Target, a response regulator transcription factor from Robbsia (possibly a single domain of it): MTCRVIVADDHPFFLSGVEHVCATMPNIDIIGTATSCDELMACLKTQEENSQSPCDVLVTDFSMPGSRQQDGLRLLSTLRRQHPSMRIIVLTM

Starting binder, a 120-residue nanobody: QVQLQESGGGLVQAGGSLRLSCAASGSVSSFIGFDWDRQAPGKQRELVATISDDDDTYYADSVKGRFTISRDNAKNTVYLQMNSLKPEDTAVYYCNAVQVEENGTLKDYWGQGTQVTVSS

Predicted complex (target, then binder):
């Protein structure tokens, strides 16, 4: 069973590294990446057209360009309502 | 385990006010915010208001200017002040707490809901 993953982060080298590592893992499929909140929303919409959810796991940076922390929480709250079966992992520390 | 308990719902005439409370209890490492949702009969659950751990807020357009979300950190309690109530505000209101676990996983916790009924 293949886990469909979208990764959102404003650091292109990080995204390239994640894609490279996941390419060696047959059960993980990076089906999209995004570097902004707007790109993420577009990616999720595109993937949703043929699936019950846009992906199985969203890995996202909490502080992407064009968002404040408040806007980030509002985005996460919205995503949890729109895609309740999608798991979210937040990249922050 | 986190538990959420809503209270303060009831029957009120249009134009009236209610204040909802949501008390959080149990073992928690941290919450990044709280939401109020509502679900009217025959409709999908909708986000009403959000408050972050630094007290930033967001409101749905349908309630903006009438509802105010707030919290008391000492009591781990979130409030929703509802003024100028309308029959279309009739719904079950749910409290939601949002937590990020140590491994980055985002978790939601939900209360059982409290009924708000606004008569004309």
């Amino acid at each position: 069973m293949t886990c469909r993953v979208i990764v959102a982060d404003d650091h292109p080298f990080f995204l390239s590294g994640v894609e490279h590592v996941c390419a060696t893992m047959p059960n993980i499929d990076i089906i999209g990446t995004a570097t902004s909140c707007d790109e993420l929303m577009a990616c999720l919409k595109t993937q949703e057209e043929n699936s019950q959810s846009p992906c199985d796991v969203l890995v996202t940076d909490f502080s992407m360009p064009g968002s404040r922390q408040q806007d980030g929480l509002r985005l996460l709250s919205t995503l949890r309502r729109q895609h309740p079966s999608m798991r979210i992992i937040v990249l922050t520390m | 385990q986190v538990q959420l308990q809503e209270s303060g719902g009831g029957l009120v005439q249009a134009g009236g006010s209610l204040r909802l409370s949501c008390a959080a209890s149990g073992s928690v490492s941290s919450f990044i915010g709280f939401d109020w949702d509502r679900q009217a009969p025959g409709k999908q659950r909708e986000l009403v208001a959000t408050i972050s751990d630094d007290d930033d807020t967001y409101y749905a357009d349908s309630v903006k200017g009438r509802f105010t979300i707030s919290r008391d950190n000492a009591k781990n309690t979130v409030y929703l002040q509802m003024n100028s109530l309308k029959p279309e505000d009739t719904a079950v209101y749910y409290c939601n707490a949002v937590q990020v676990e140590e491994n980055g996983t985002l978790k939601d916790y939900w209360g059982q809901g409290t009924q708000v009924t606004v008569s004309s």

The site combined a helical face of the target, carrying Leu73, Arg74, Leu76, Ser77, Arg80 and Arg81, with a strand running from Arg87 to Val90. Numbering is sequential along each chain and follows no antibody scheme.

At the start, the binder's CDR3 lay along that strand, with Gly104 and Leu106 making backbone hydrogen bonds to target Val90 and Ile88, respectively. Binder Ile32, Thr50 and Val98 gathered around target Leu73. The binder's Asp35 and Asp37 formed salt bridges with target Arg81, and its Asp108 paired with target Arg80.

All structures and outcomes here were computed, and none was measured in a laboratory. Each candidate was made from the best design so far, the parent sequence, and its replacements were carried forward only if it improved on that parent.

## Candidate 1: D56R, T57K, D108T

Together, D56R, T57K and D108T made the binder far inferior to the parent sequence in predicted binding. In CDR2, Asp56 had only grazed target Gln70 and Thr57 had no stable partner, whereas Asp108 in CDR3 had paired with target Arg80. No reliable complex emerged. Adding positive charge against an arginine-rich face was plausibly unfavorable, though no single replacement could be blamed.

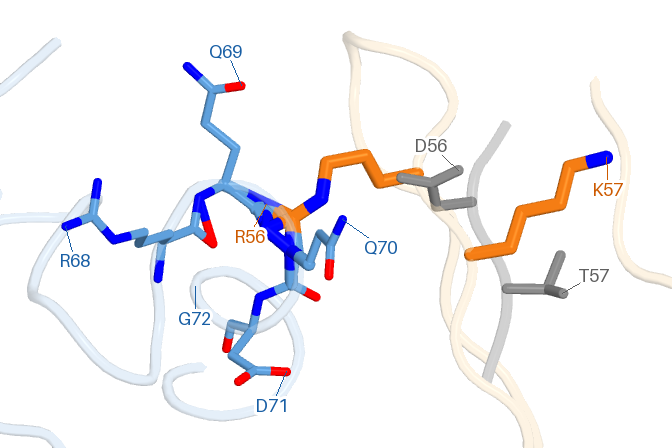
D56R and T57K near target Gln69, Gln70 and Asp71, with old side chains gray, new ones orange and target residues blue. The close-ups each come from a single predicted structure, whose polar contacts are dashed; the text follows the consensus of the predictions, so the two can differ.

## Candidate 2: L106I

With L106I, predicted affinity was raised relative to the parent sequence. Like the leucine, the new CDR3 isoleucine rested against target Leu76, Arg80, Ile88 and Val90, a largely hydrophobic patch suited to either isomer. The backbone hydrogen bond to target Ile88 disappeared, however, so the contacts did not explain the gain. L106I was carried forward.

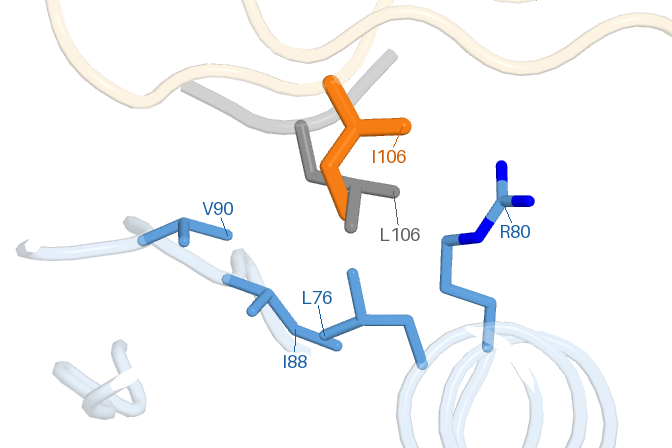
L106I among target Leu76, Arg80, Ile88 and Val90.

## Candidate 3: V100Y

The V100Y variant's computed affinity sank far below that of the parent sequence. Val100 in CDR3 had made a compact hydrophobic contact with target Val90, and with tyrosine the binder could not be placed with confidence. The phenol ring was probably too bulky to sit comfortably beside the strand.

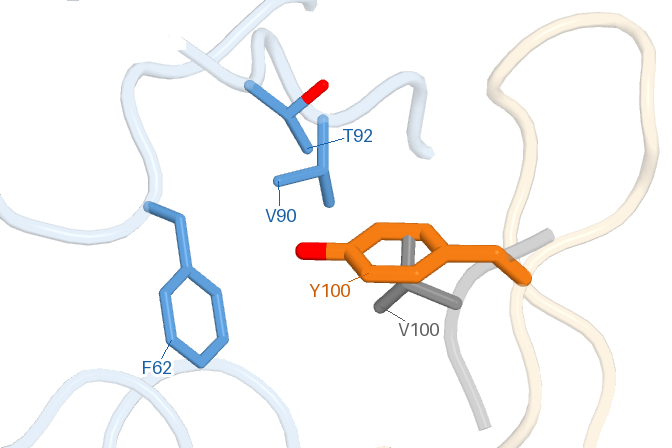
V100Y with target Phe62, Val90 and Thr92.

## Candidate 4: I32L, F34I, V98L

Following I32L, F34I and V98L, modelled affinity decreased. In CDR1, Leu32 kept target Phe62 but let go of Leu73, and Ile34 lost the phenylalanine's faint touch on that same leucine. In CDR3, Leu98 retained target Leu73 and also reached Ser77.

Elsewhere, CDR2 gained contacts with target Gln69 and Gln70, but binder Asp35 lost a salt bridge to target Arg80, and binder Val100 came away from target Val90. This suggested a shift in seating that could not be traced to one replacement.

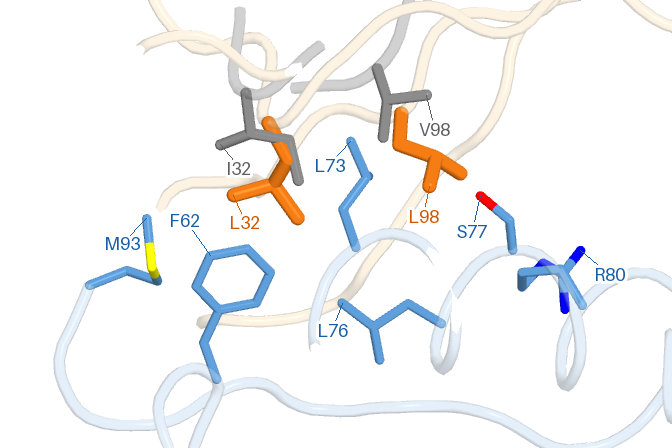
I32L and V98L with target Phe62, Leu73, Leu76 and Ser77.

## Candidate 5: G104R

In predicted binding, the G104R variant was essentially unchanged. The CDR3 arginine preserved glycine's main-chain pairing with target Val90 and added a hydrogen bond to that residue's backbone. Binder Ile32 also reached target Met93, and binder Asn96 bonded to target Arg80. These additions brought no clear benefit, and the parent sequence kept its glycine.

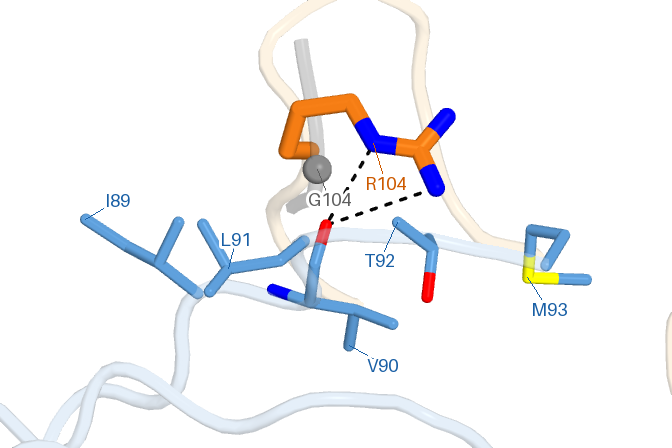
G104R beside the target segment from Ile89 to Met93.

## Candidate 6: I32L, S52R, Y58L

The binding prediction for I32L, S52R and Y58L was a large loss. Binder Ile32 had touched target Phe62 and Leu73, while in CDR2 Ser52 had met target Leu73 and Tyr58 had lain against target Arg74. The variant had no dependable docked structure. A new charge beside a hydrophobic residue and the removal of an aromatic ring might both have contributed.

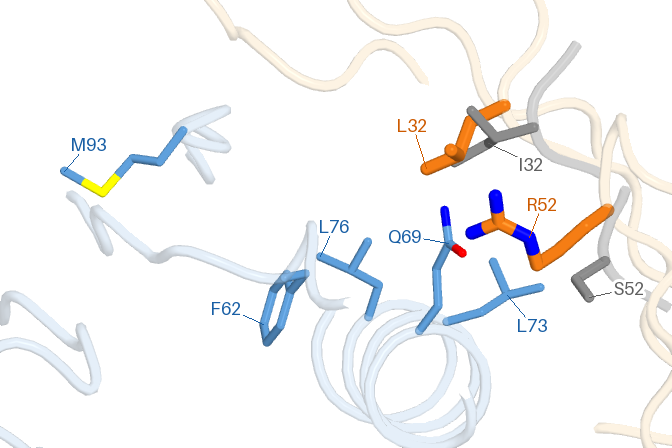
I32L and S52R with target Phe62, Gln69 and Leu73.

## Candidate 7: G104T

G104T was predicted to make the binder far inferior to the parent sequence. Gly104 had paired with the backbone of target Val90, and threonine left no convincing binding mode. Because arginine had been tolerated here, size alone was an unlikely cause. Threonine's branching right next to the main chain may have crowded the pairing.

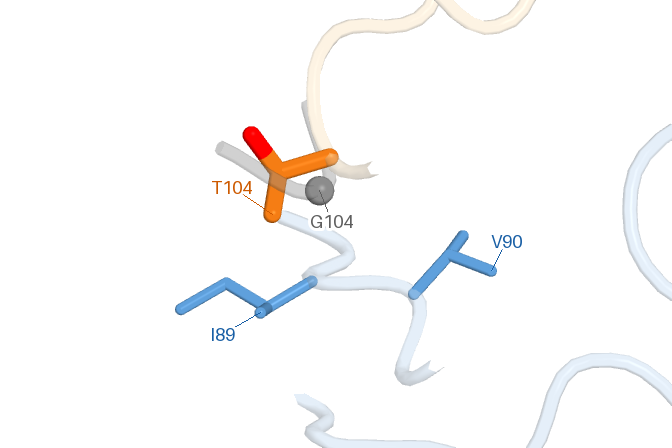
G104T next to target Ile89 and Val90.

## Candidate 8: G104R, T105E, I106L

With G104R, T105E and I106L combined, expected affinity was raised above that of the parent sequence. Binder Thr105 had only brushed the target strand, whereas Glu105 lay against target Arg87 and Ile89 and formed a salt bridge with the arginine. Binder Arg104 bonded to the backbone of target Val90, and the restored Leu106 recovered its backbone bond to target Ile88.

Better pairing along the strand apparently outweighed the loss of contacts from binder Asp35 and Leu47 to target Arg80 and Ser77, although the glutamate was never tested alone. All three replacements were carried forward, undoing L106I.

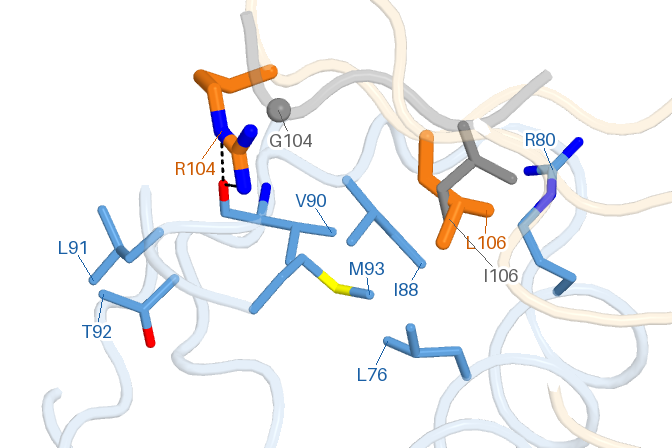
I106L and G104R with target Leu76, Arg80, Ile88 and Val90.

## Candidate 9: Y58I

The Y58I variant's predicted affinity fell below that of the new parent sequence. The CDR2 isoleucine still met target Arg74 and added Gln70, but binder Ser52 and Val98 both lost target Leu73. Tyrosine's flat ring and hydroxyl probably suited the arginine better than a short aliphatic branch did.

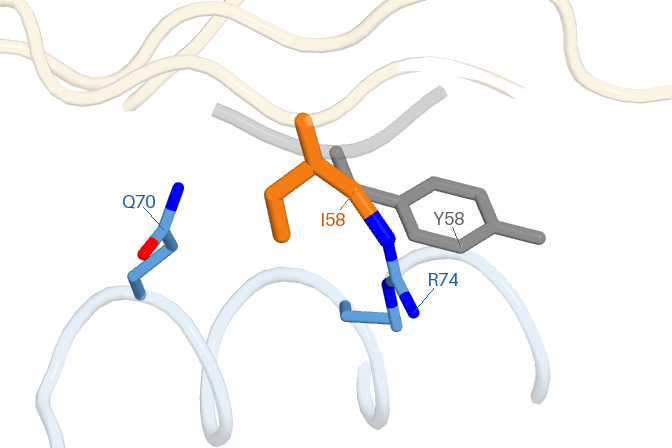
Y58I with target Gln70 and Arg74.

## Candidate 10: D108I

After D108I, computed affinity decreased sharply. Binder Asp108 had formed a salt bridge with target Arg80, which isoleucine cannot do, and the complex could no longer be modelled reliably. As a lone replacement, this pointed to the carboxylate as an important anchor for CDR3.

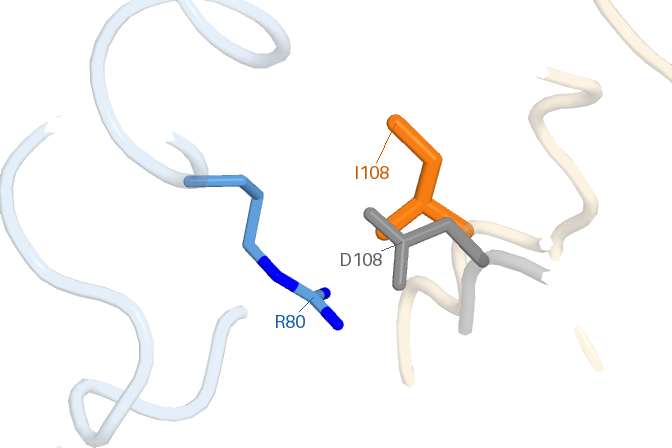
D108I opposite target Arg80.

## Candidate 11: D35E

As to binding, the D35E variant was predicted to be about unchanged. The longer CDR1 acid kept the hydrogen bond to target Ser77 and the salt bridge to Arg81, and it bridged to Arg80 as well. It no longer packed against Arg81, however, and binder Thr50 lost target Leu73. Gains and losses seemed to cancel, and aspartate stayed.

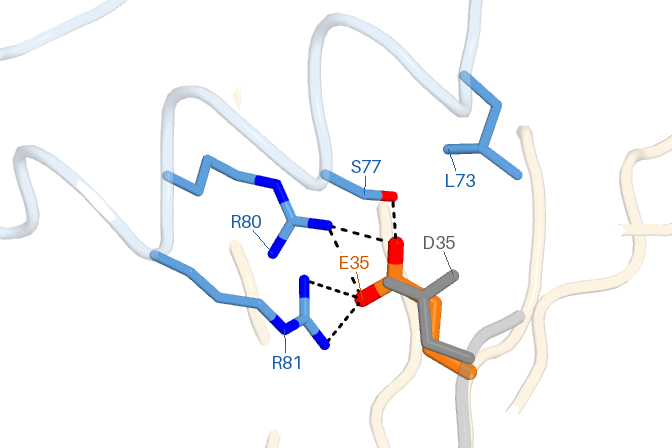
D35E with target Leu73, Ser77, Arg80 and Arg81.

## Candidate 12: S52Y, D54N

For S52Y with D54N, the computed result was a loss of binding. In CDR2, Tyr52 touched target Leu73 as serine had, and position 54 had no lasting contact before or after. The binder engaged target Arg80 more fully, but its Thr50 and Val98 left target Leu73, and its Asp35 lost the bond to target Ser77. The larger ring may have displaced its neighbors, though the replacements were not separated.

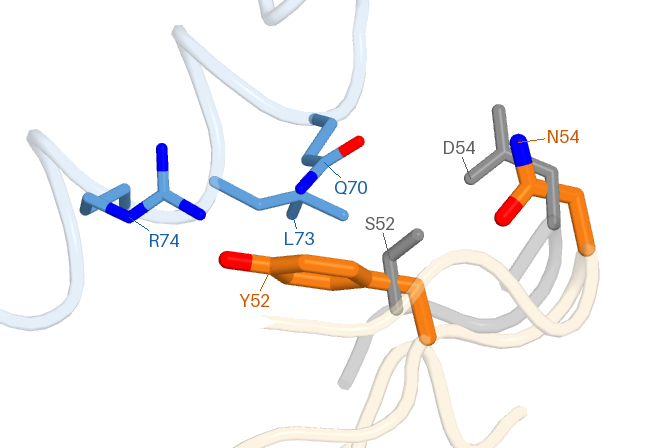
S52Y and D54N near target Gln70, Leu73 and Arg74.

## Candidate 13: G33S, V100Y

In modelled binding, G33S with V100Y left the binder far inferior to the parent sequence. Position 33 in CDR1 remained at the margin of target Leu73, and binder Tyr100 still met target Val90. Yet binder Asp35, Val98 and Glu105 lost their packing against target Arg81, Leu73 and Ile89, respectively. That fitted the earlier result for tyrosine alone, without excluding a cost from the serine.

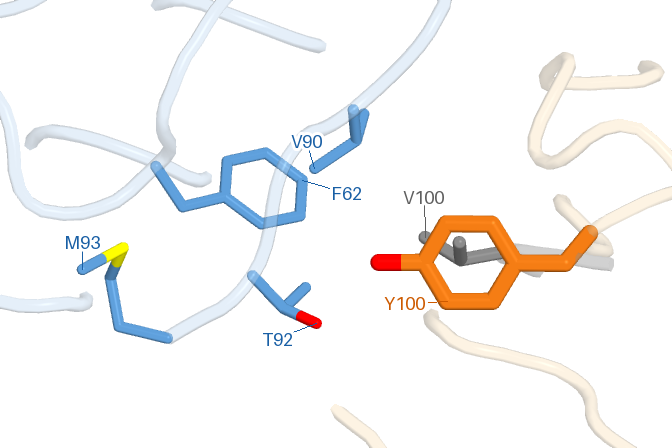
V100Y with target Phe62, Val90, Thr92 and Met93.

## Candidate 14: S52Y, D54N, V100Y

With S52Y, D54N and V100Y together, predicted affinity was greatly lowered. The small binder residues Ser52 and Val100 had touched target Leu73 and Val90, while binder Asp54 had no regular partner. No trustworthy arrangement was found for the variant. Both the CDR2 pair and V100Y had been unfavorable before, and combining them offered no rescue.

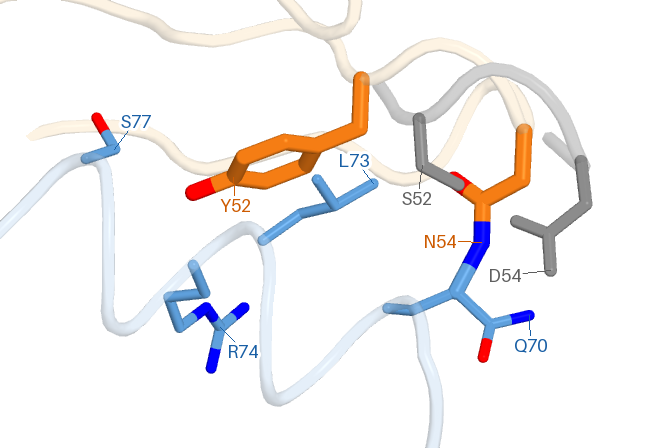
S52Y and D54N with target Gln70, Leu73, Arg74 and Ser77.

## Candidate 15: G33L, N96L, D108N

The expected affinity of the G33L, N96L and D108N variant dropped far below that of the parent sequence. Binder Leu33 gained a firmer contact with target Leu73, but binder Thr50 and Val98 lost theirs, and position 96 stayed peripheral. Binder Asn108 touched target Arg80 without the salt bridge. Losing that charge was a plausible cost, although the new leucines could also have mattered.

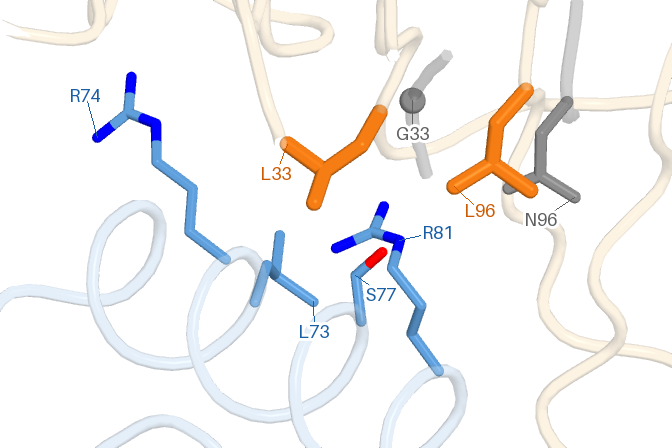
G33L and N96L with target Leu73, Arg74, Ser77 and Arg81.

## Candidate 16: D54N, V100Y

Following D54N and V100Y, predicted affinity decreased steeply. Binder position 54 again made no consistent contact. Tyr100 kept target Val90, but binder Ser52 and Val98 lost target Leu73, and binder Glu105 lost target Ile89. The ring seemed to be accommodated only at the expense of the surrounding packing.

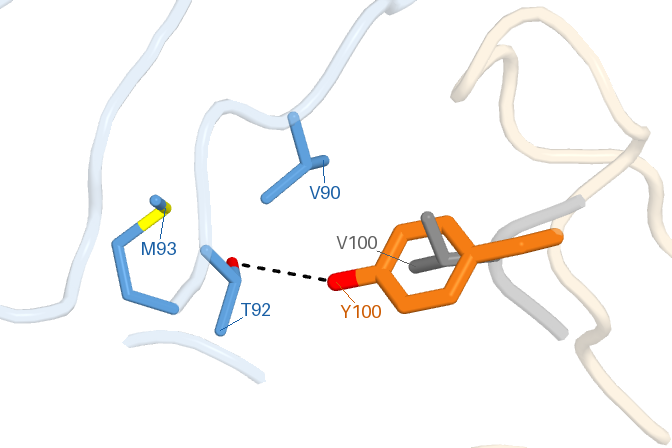
V100Y beside target Val90, Thr92 and Met93.

## Candidate 17: D55G, V98L

In computed binding, the variant with D55G and V98L was improved. Where binder Val98 had reached only target Leu73, the longer leucine spread across Leu73, Leu76 and Ser77. Position 55 had no stable contact in either form, but its CDR2 neighbors Asp54 and Asp56 now met target Gln69 and Gln70, while binder Ser52 left target Leu73.

Leucine may have covered the helix better, and glycine may have let CDR2 relax. Neither was tested alone, and V98L had earlier appeared in a losing combination. Both were carried forward.

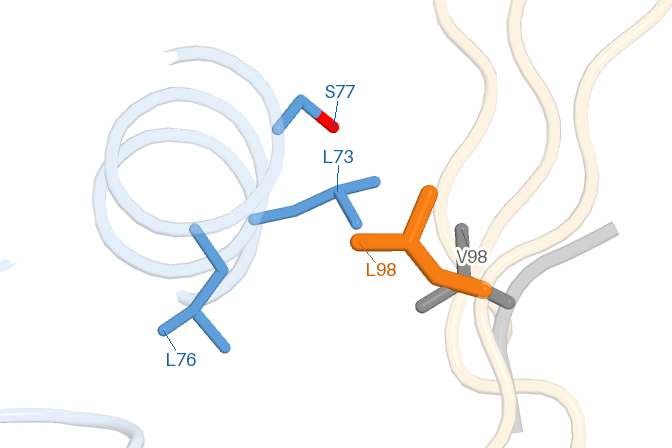
V98L against target Leu73, Leu76 and Ser77.

## Candidate 18: D108G

The binding prediction for D108G was a loss. Aspartate had both packed and paired with target Arg80, which glycine scarcely reached. Binder Glu105 and Trp110 also lost their packing against target Arg87 and Arg81, again suggesting that this acid helped to seat CDR3.

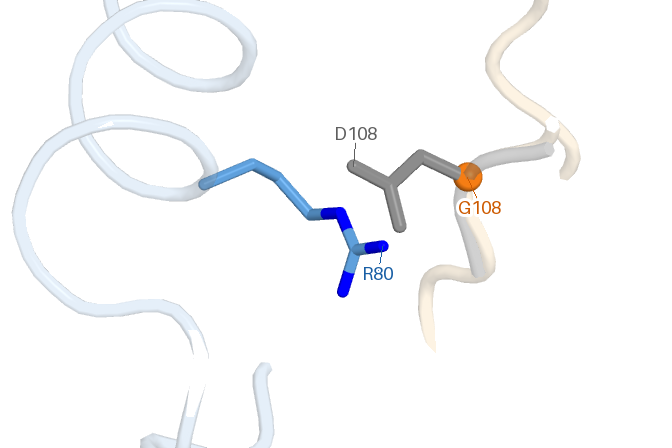
D108G beside target Arg80.

## What the predictions favored

The best design came from candidate 17. It carried D55G, V98L, G104R and T105E, had a confidently modelled interface, and was predicted to bind far better than the starting nanobody.

Its sequence: QVQLQESGGGLVQAGGSLRLSCAASGSVSSFIGFDWDRQAPGKQRELVATISDDGDTYYADSVKGRFTISRDNAKNTVYLQMNSLKPEDTAVYYCNALQVEENRELKDYWGQGTQVTVSS

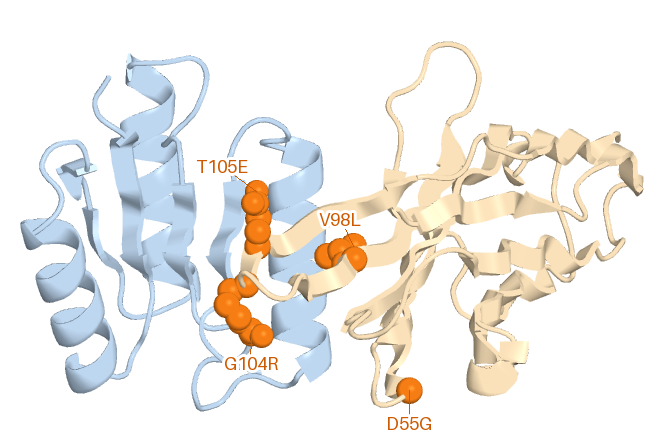
The final complex, with the target pale blue, the binder pale orange and side chains that differ from the start as orange spheres.

The predictions favored a binder that met the target's arginines with acids: Asp35 and Asp37 for target Arg81, Glu105 for target Arg87, and Asp108 for target Arg80. Glutamate served about equally at binder position 35, whereas every candidate lacking Asp108 fared worse.

They also favored medium-sized aliphatic side chains on the hydrophobic surface, with binder Ile32 and Leu98 around target Leu73, Val100 on target Val90, and leucine or isoleucine at 106 between helix and strand. Binder Tyr58 was preferred against target Arg74, and either glycine or arginine at 104 preserved backbone pairing with the strand.

The changes to avoid, by these predictions, were tyrosine at binder position 100, threonine at 104, an aliphatic residue at 58 and loss of the acid at 108. Bulky residues at 52 and added positive charge in CDR2 also looked unfavorable, though they were seen only in combinations.